Q: The target is a DUF465 domain-containing protein from Pseudomonadota.

Target sequence: MFADKEELIRQELYELQMEHQALDAMIHRMAGEATVDQLQIRRLKKTKLRLKDRIEHLRSELIPDLDA

Starting nanobody: EVQLVESGGGLVQPGGSLRLSCAASGRTSSLNVSGWFRQAPGQEREFVALIMSRTGDADYSDSAKGRFTISRDNAKNTVYLQMNSLKPEDTGVYFCAAVDTGINGEVYWGQGTQVTVSS

This is the structural model for those sequences.
Amino acid sequence: MFADKEELIRQELYELQMEHQALDAMIHRMAGEATVDQLQIRRLKKTKLRLKDRIEHLRSELIPDLDA
Amino acid sequence: EVQLVESGGGLVQPGGSLRLSCAASGRTSSLNVSGWFRQAPGQEREFVALIMSRTGDADYSDSAKGRFTISRDNAKNTVYLQMNSLKPEDTGVYFCAAVDTGINGEVYWGQGTQVTVSS
């Protein structure tokens, strides 16, 4: 059972990393357009940061905290 | 390769609704983010909405919030944009876009579908 949980976490981590890369690519394409709304770019970058936070949280569940 | 085909555009009165579809074919298993952009004559392409395939999270432009809803049917590899309370300023060509993470995040575009909101 514990190995099954770890496998699910690793699968989710991989998928979130792929979404992060895809969102990053979309943001870069939008930033290359001359009239893209800068407020919208900031909003999408916040979404990308939330995704990164979830990735780091899941990663910490796989690797024991060095101080803990 | 990935091919994107938009449909569902047309002429509608202000306050009306349209549902756009973007059918993806080819190597669709590597598409992680899909979205909609629009372009009015003489203007540059504007972000409308995007959706992440795994989480289902969606983001919208300020002009789309509260009126448009993006959704995805993974079984049909199709992304939808439900547009309600349409205004003349929503007029333009709507393009579907998707990102293929298998090719360094290449962005694929459809041909566009015309939406005209006319009083």

A: Every structure and outcome here comes from a computed prediction of the interface, and none is confirmed by experiment.

Q: With each chain numbered sequentially, the first round makes D59→M in the binder's CDR2 and T101→F in CDR3. What happens?

A: The pair ranks worse than the start. Originally, D59 lies against target L44 and hydrogen-bonds to T47, while T101 rests on target M18 and A22. The variant cannot be placed reliably, so a lost hydrogen bond and crowding by the ring are only possible explanations.

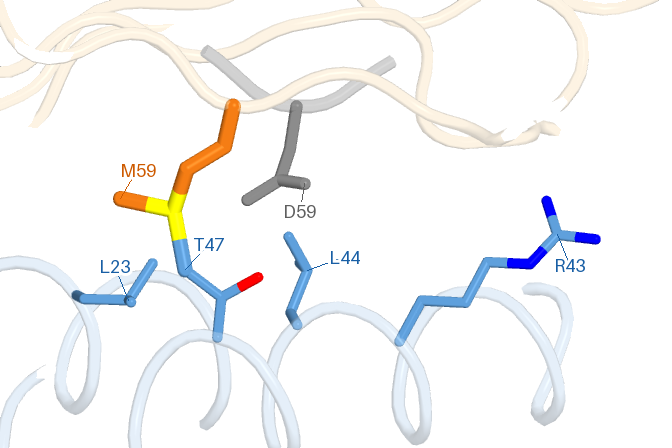
D59→M near target L23, R43, L44 and T47, with the old side chain gray, the new one orange and target residues blue. Here and below, any dashes link polar atoms that lie close in one sampled model; the discussion ignores those that don't recur across predictions.

Q: What about L50→T and T55→N, both in CDR2?

A: They are predicted to bind worse, so the start remains the running best. There, L50 makes a hydrophobic contact with target L44, and T55 hydrogen-bonds to target E19 through backbone and side chain. Either interaction might suffer, but there is no dependable model of the variant to show which.

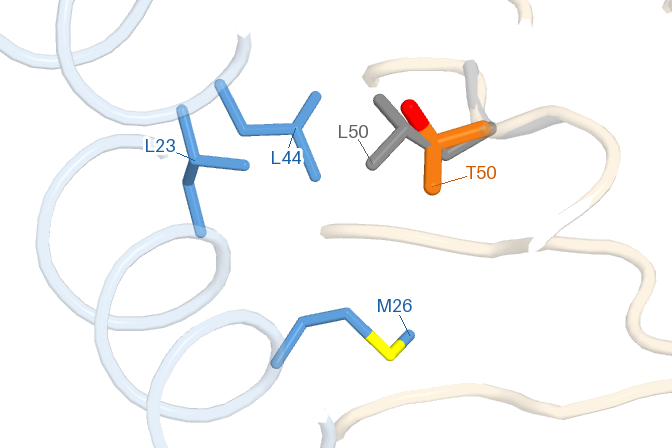
L50→T, laid onto the earlier design's pose, with target L23, M26 and L44.

Q: How does T101→A fare in CDR3?

A: It ranks far better and becomes the running best. Alanine touches target M18 and A22 just as threonine does. Elsewhere, binder N32 shifts from target E19 to A22, and binder F47 leaves target L44. The contacts hardly explain so large a gain, though a small nonpolar side chain may sit more easily against this helix, with no hydroxyl to bury.

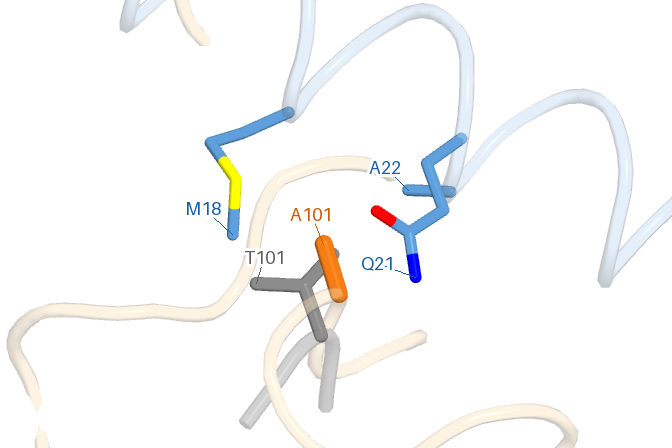
T101→A with target M18, Q21 and A22.

Q: With A101 carried forward, what does L50→F do in CDR2?

A: That mutation is computed to be strongly unfavorable. Leucine sits against target L44, whereas the phenylalanine variant has no trustworthy bound arrangement. Both side chains are hydrophobic, which suggests that size and shape matter here and that a rigid ring is a poor substitute.

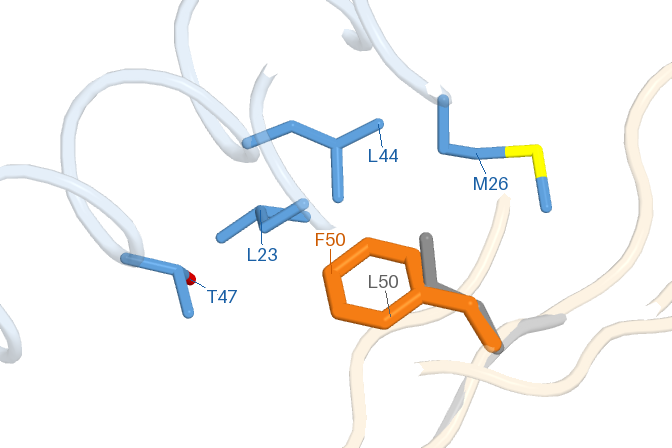
L50→F, superimposed on the earlier design's pose, with target L23, M26, L44 and T47.

Q: And N32→R in CDR1, R54→N in CDR2 and V107→I in CDR3?

A: The combination is inferior by the score. Binder R32 forms a salt bridge with target E15, keeps M18 and trades A22 for E19. Binder N54 replaces arginine's salt bridge to target E12 with a hydrogen bond, and I107 stays on target R29. The new charge pair may not repay the old one, but the mutations cannot be judged separately.

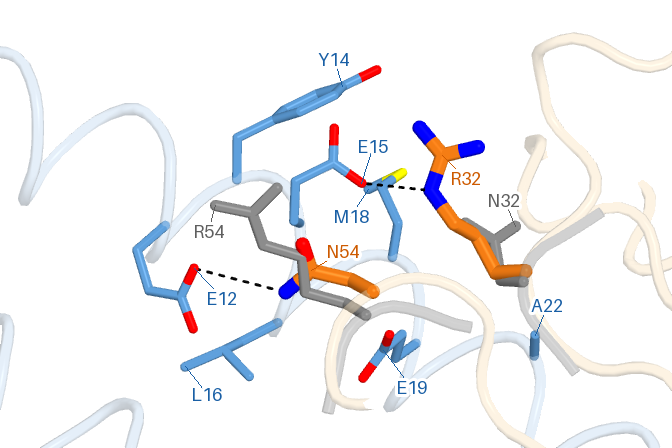
R54→N and N32→R with target E12, E15, M18, E19 and A22.

Q: What if the only mutation is N32→D?

A: It ranks far worse than the running best. Asparagine lies on target M18 and A22, and the variant's placement is uncertain. Aspartate is nearly the same size but negatively charged, so repulsion from the target's nearby E15 and E19 is a reasonable inference.

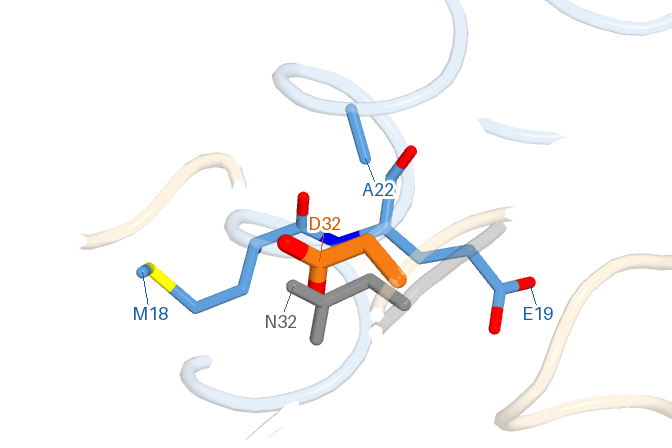
N32→D, overlaid on the earlier design's pose, with target M18, E19 and A22.

Q: How does V99→L in CDR3 turn out?

A: It is predicted to destabilize the complex greatly. In the running best, valine nestles against target A22, A25 and M26. No clear binding mode emerges with leucine. Small alanines let a partner come close to a helix, so there may be no room for the longer side chain.

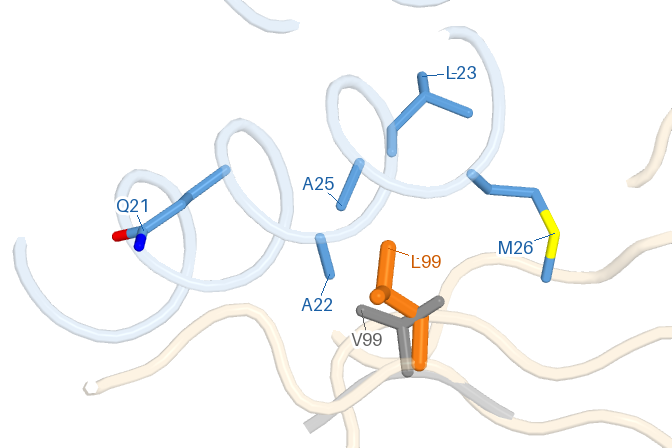
V99→L, laid onto the earlier design's pose, with target A22, A25 and M26.

Q: What comes of pairing G102→R with V107→I in CDR3?

A: This round ranks worse. Binder G102 only grazes target M18, whereas arginine lies against it, and I107 adds target M26 to the existing R29 contact. Binder K65 also moves away from the like-charged target R43. These changes look helpful, so the contacts do not explain the result.

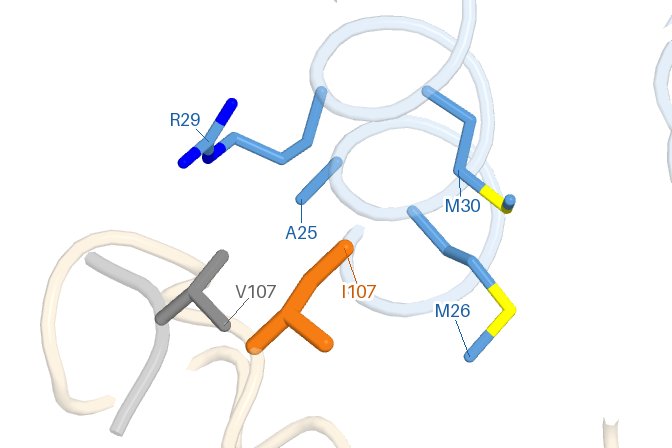
V107→I with target A25, M26, R29 and M30.

Q: What does R54→N do by itself?

A: Alone, it is predicted to bind far worse. Binder R54 forms a salt bridge with target E12, leans on E15 and hydrogen-bonds to E19 through its backbone. The variant's contacts are too uncertain to read, but short, neutral asparagine plausibly complements this acidic patch less well. The earlier triple containing it loses less, so its neighbors in the design seem to matter.

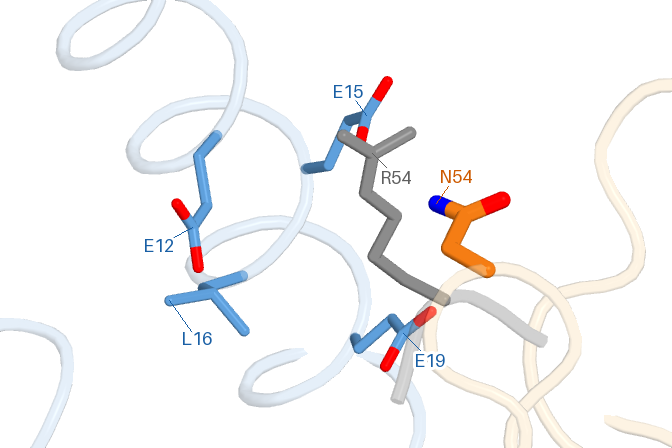
R54→N with target E12, E15, L16 and E19.

Q: Next come M52→L in CDR2 and G105→P in CDR3. What is the result?

A: The pair is superior by the score, and both join A101 in the running best. Binder L52 keeps methionine's contact with target E19 and exchanges T47 for the hydrophobic L23. Proline, like glycine, only skims target A25. Meanwhile binder V99 loses target M26, and binder E44 nears the like-charged target E33. Better nonpolar packing or a stiffer loop could outweigh those costs, but neither mutation is tested alone.

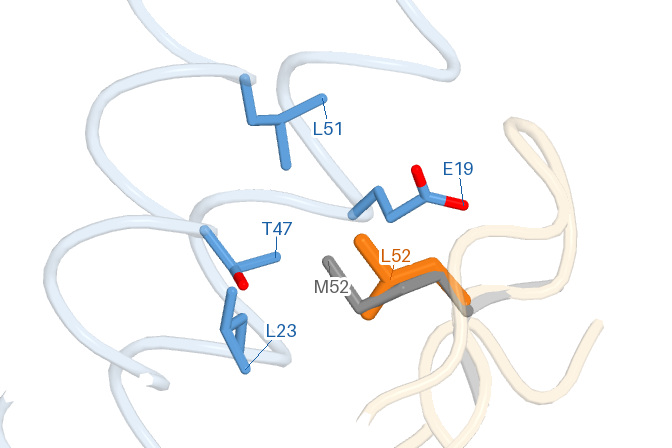
M52→L with target E19, L23, T47 and L51.

Q: How about L50→R with D57→E in CDR2?

A: Together they are computed to be highly unfavorable. Binder D57 has no consistent partner on the target, while L50 meets target L44. Putting a charge at that hydrophobic contact is the likelier problem, although the variant gives no reliable structure to check.

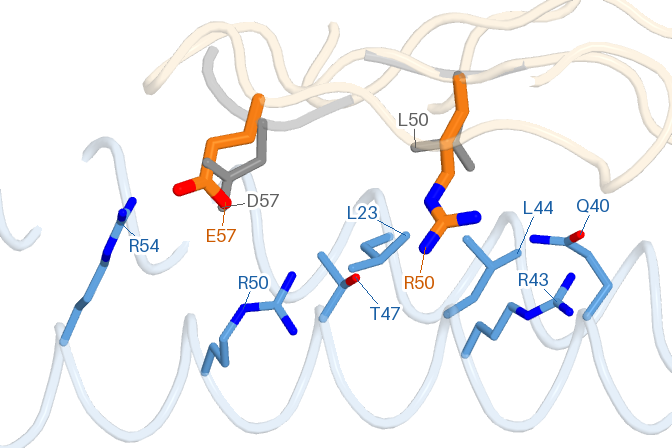
L50→R and D57→E, superimposed on the earlier design's pose, with target L23, R43, L44, T47, R50 and R54.

Q: What follows from N32→Y in CDR1 with S53→R and T55→Y in CDR2?

A: The trio is predicted to bind better and is carried forward. Binder Y32 spreads over target E15, M18 and E19, leaving A22. Binder R53 keeps serine's backbone hydrogen bond to target E19. Binder Y55 gives up threonine's bonds to target E19, instead hydrogen-bonding to E12 and lying against E12 and L16.

Elsewhere, binder V99 regains target M26, and L52 draws back from target E19 and L23. Broader coverage of the helix and added positive charge near its glutamates may both help, but the credit belongs to the group.

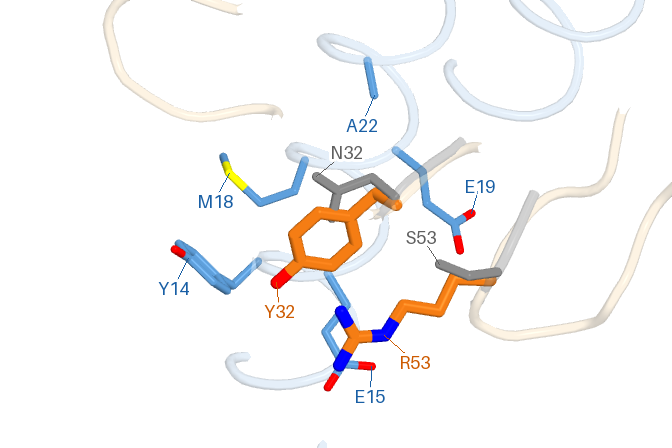
N32→Y and S53→R with target Y14, E15, M18, E19 and A22.

Q: On that running best, what does R54→S do?

A: It ranks far worse. Here binder R54 stretches along target E12 and L16 and forms a salt bridge with E15. Serine loses these, keeping the backbone bond to target E19 and adding one from its hydroxyl. Binder R53 takes over the bridge to target E15, and Y32 hydrogen-bonds there too, so the cost may lie in the lost packing more than the lost charge.

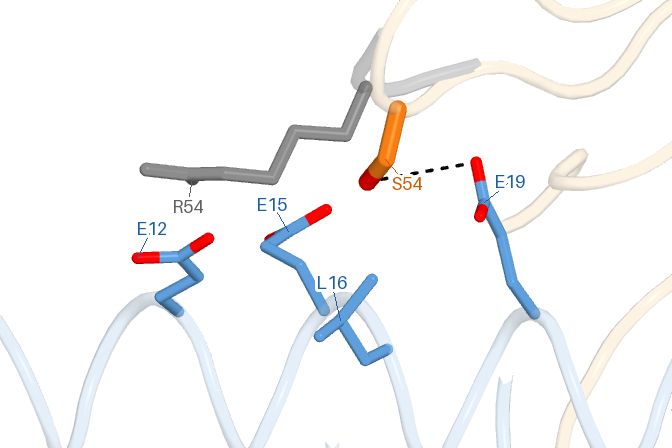
R54→S with target E12, E15, L16 and E19.

Q: And R54→V together with V107→E?

A: That pair is computed to be unfavorable. Binder V54 cannot form arginine's salt bridge, but it touches target E15, L16 and E19 and retains the backbone bond. Binder E107 gains a salt bridge with target R29, and binder Y55 hydrogen-bonds to the target's own R54. The new polar contacts do not add up to a gain, and the blame cannot be assigned to either mutation.

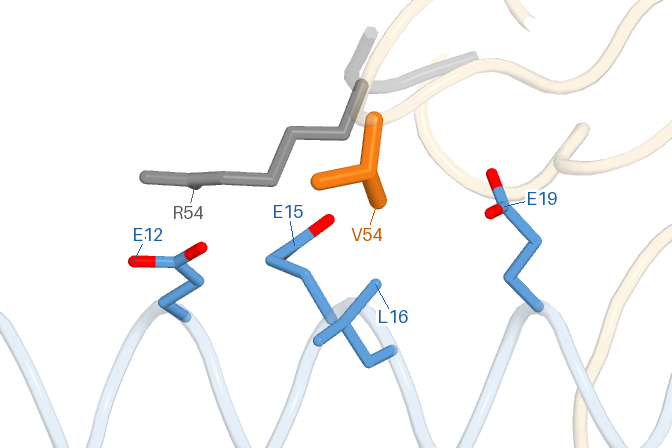
R54→V with target E12, E15, L16 and E19.

Q: Where does Y55→E in CDR2 leave the design?

A: Far inferior by the score. Tyrosine's packing and hydrogen bond with target E12 disappear. Glutamate finds a salt bridge with target R54 but sits close to the negative target E19, and the binder's R54 loses its bridge to target E15. An acid seems to disturb the network around these glutamates.

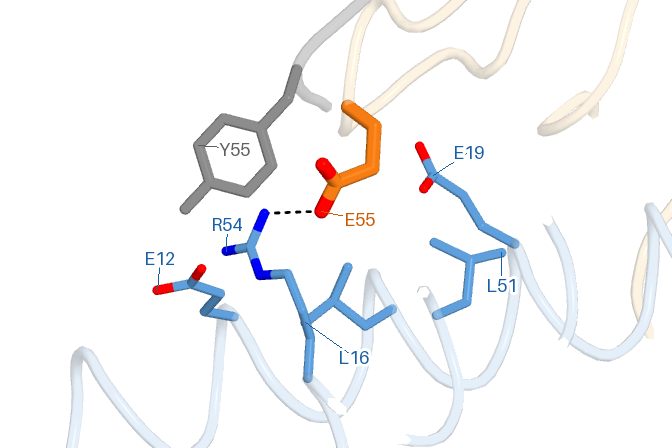
Y55→E with target E12, L16, E19, L51 and R54.

Q: What about L52→Y and R53→Y in CDR2, plus V107→A in CDR3?

A: The set is predicted to destabilize the complex severely. In the running best, L52 just brushes target E19, T47 and L51, the R53 backbone bonds to target E19, and V107 rests on target R29. The variant has no settled position, which leaves crowding, lost charge and lost packing all as candidates.

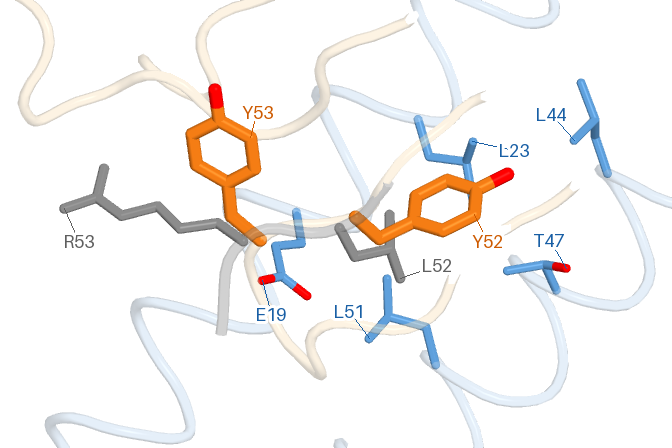
L52→Y and R53→Y, overlaid on the earlier design's pose, with target E19, L23, L44, T47 and L51.

Q: How does L50→Y compare with the running best?

A: It ranks far worse. Tyrosine keeps the contact with target L44, reaches M26 and hydrogen-bonds to T47. However, binder D59 loses its hold on target L44 and T47, and binder R54 comes off target L16. The ring appears to make its contacts at a neighbor's expense, consistent with phenylalanine's poor showing here.

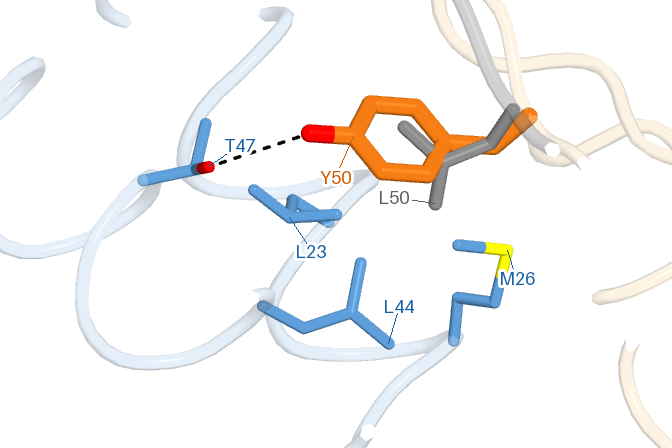
L50→Y with target L23, M26, L44 and T47.

Q: What happens with R54→V and Y55→T?

A: They rank about the same as the running best, which is kept. Binder V54 again lies on target E15, L16 and E19, and T55 hydrogen-bonds to target E19 where tyrosine reaches E12. Binder R53 supplies the salt bridge to target E15. Arginine at binder position 54 thus seems replaceable when packing is preserved and its neighbors compensate.

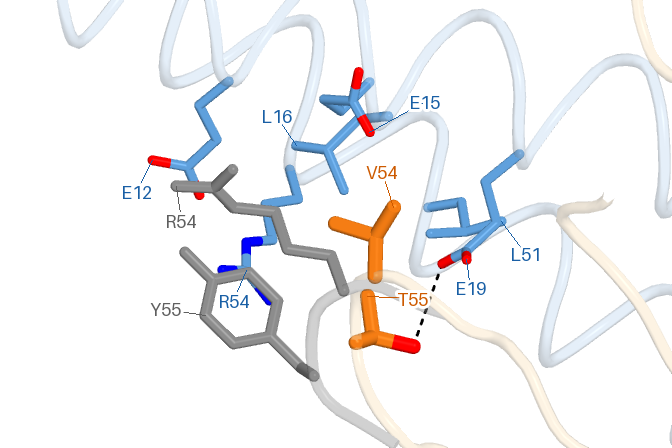
R54→V and Y55→T with target E12, E15, L16, E19, L51 and R54.

Q: And S34→T in CDR1?

A: It is computed to be roughly neutral and is not carried forward. Neither serine nor threonine makes a lasting contact with the target, which may be why the extra methyl group matters so little.

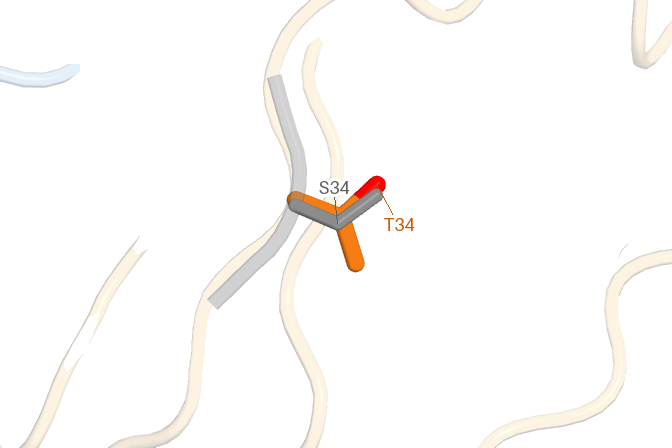
S34→T, with no target residue close enough to be drawn.

Q: Which design is best overall?

A: The one carrying N32→Y, M52→L, S53→R, T55→Y, T101→A and G105→P. It is predicted to bind far better than the start, and its interface is modelled with confidence.

Its sequence: EVQLVESGGGLVQPGGSLRLSCAASGRTSSLYVSGWFRQAPGQEREFVALILRRYGDADYSDSAKGRFTISRDNAKNTVYLQMNSLKPEDTGVYFCAAVDAGINPEVYWGQGTQVTVSS

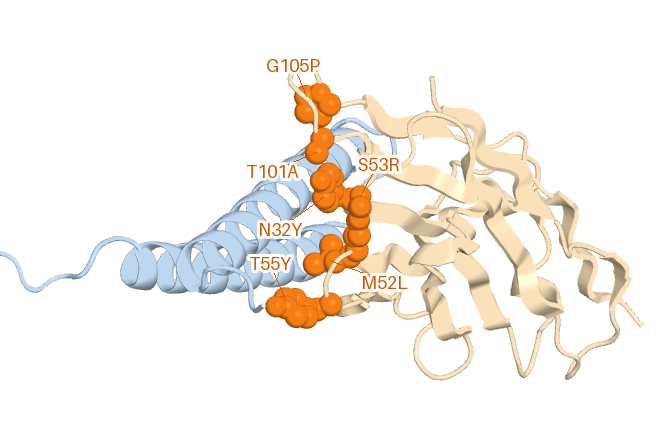
The whole final complex, with the target pale blue, the binder pale orange and side chains that differ from the start as orange spheres.

Q: So what does this target want from a binder?

A: Along the target's E12, E15, L16 and E19, the predictions favor packing combined with hydrogen bonds and positive charge. Binder Y32, R53, R54 and Y55 supply these, with the CDR2 backbone bonded to target E19. Valine at 54 with threonine at 55 does about as well.

On the nonpolar surface, they favor modest aliphatic side chains: A101 on target M18, V99 on target A22 and M26, and L50 on target L44, beside D59's hydrogen bond to target T47. Binder V33, F37 and F47 cover target L23, M26 and M30, and binder D62 pairs with target R43, though no round tests those positions.

The predictions disfavor acids at binder positions 32 and 55, short polar side chains at 54, aromatic rings at 50 and leucine at 99. An added contact is no assurance of better predicted binding, especially when it displaces a neighbor's.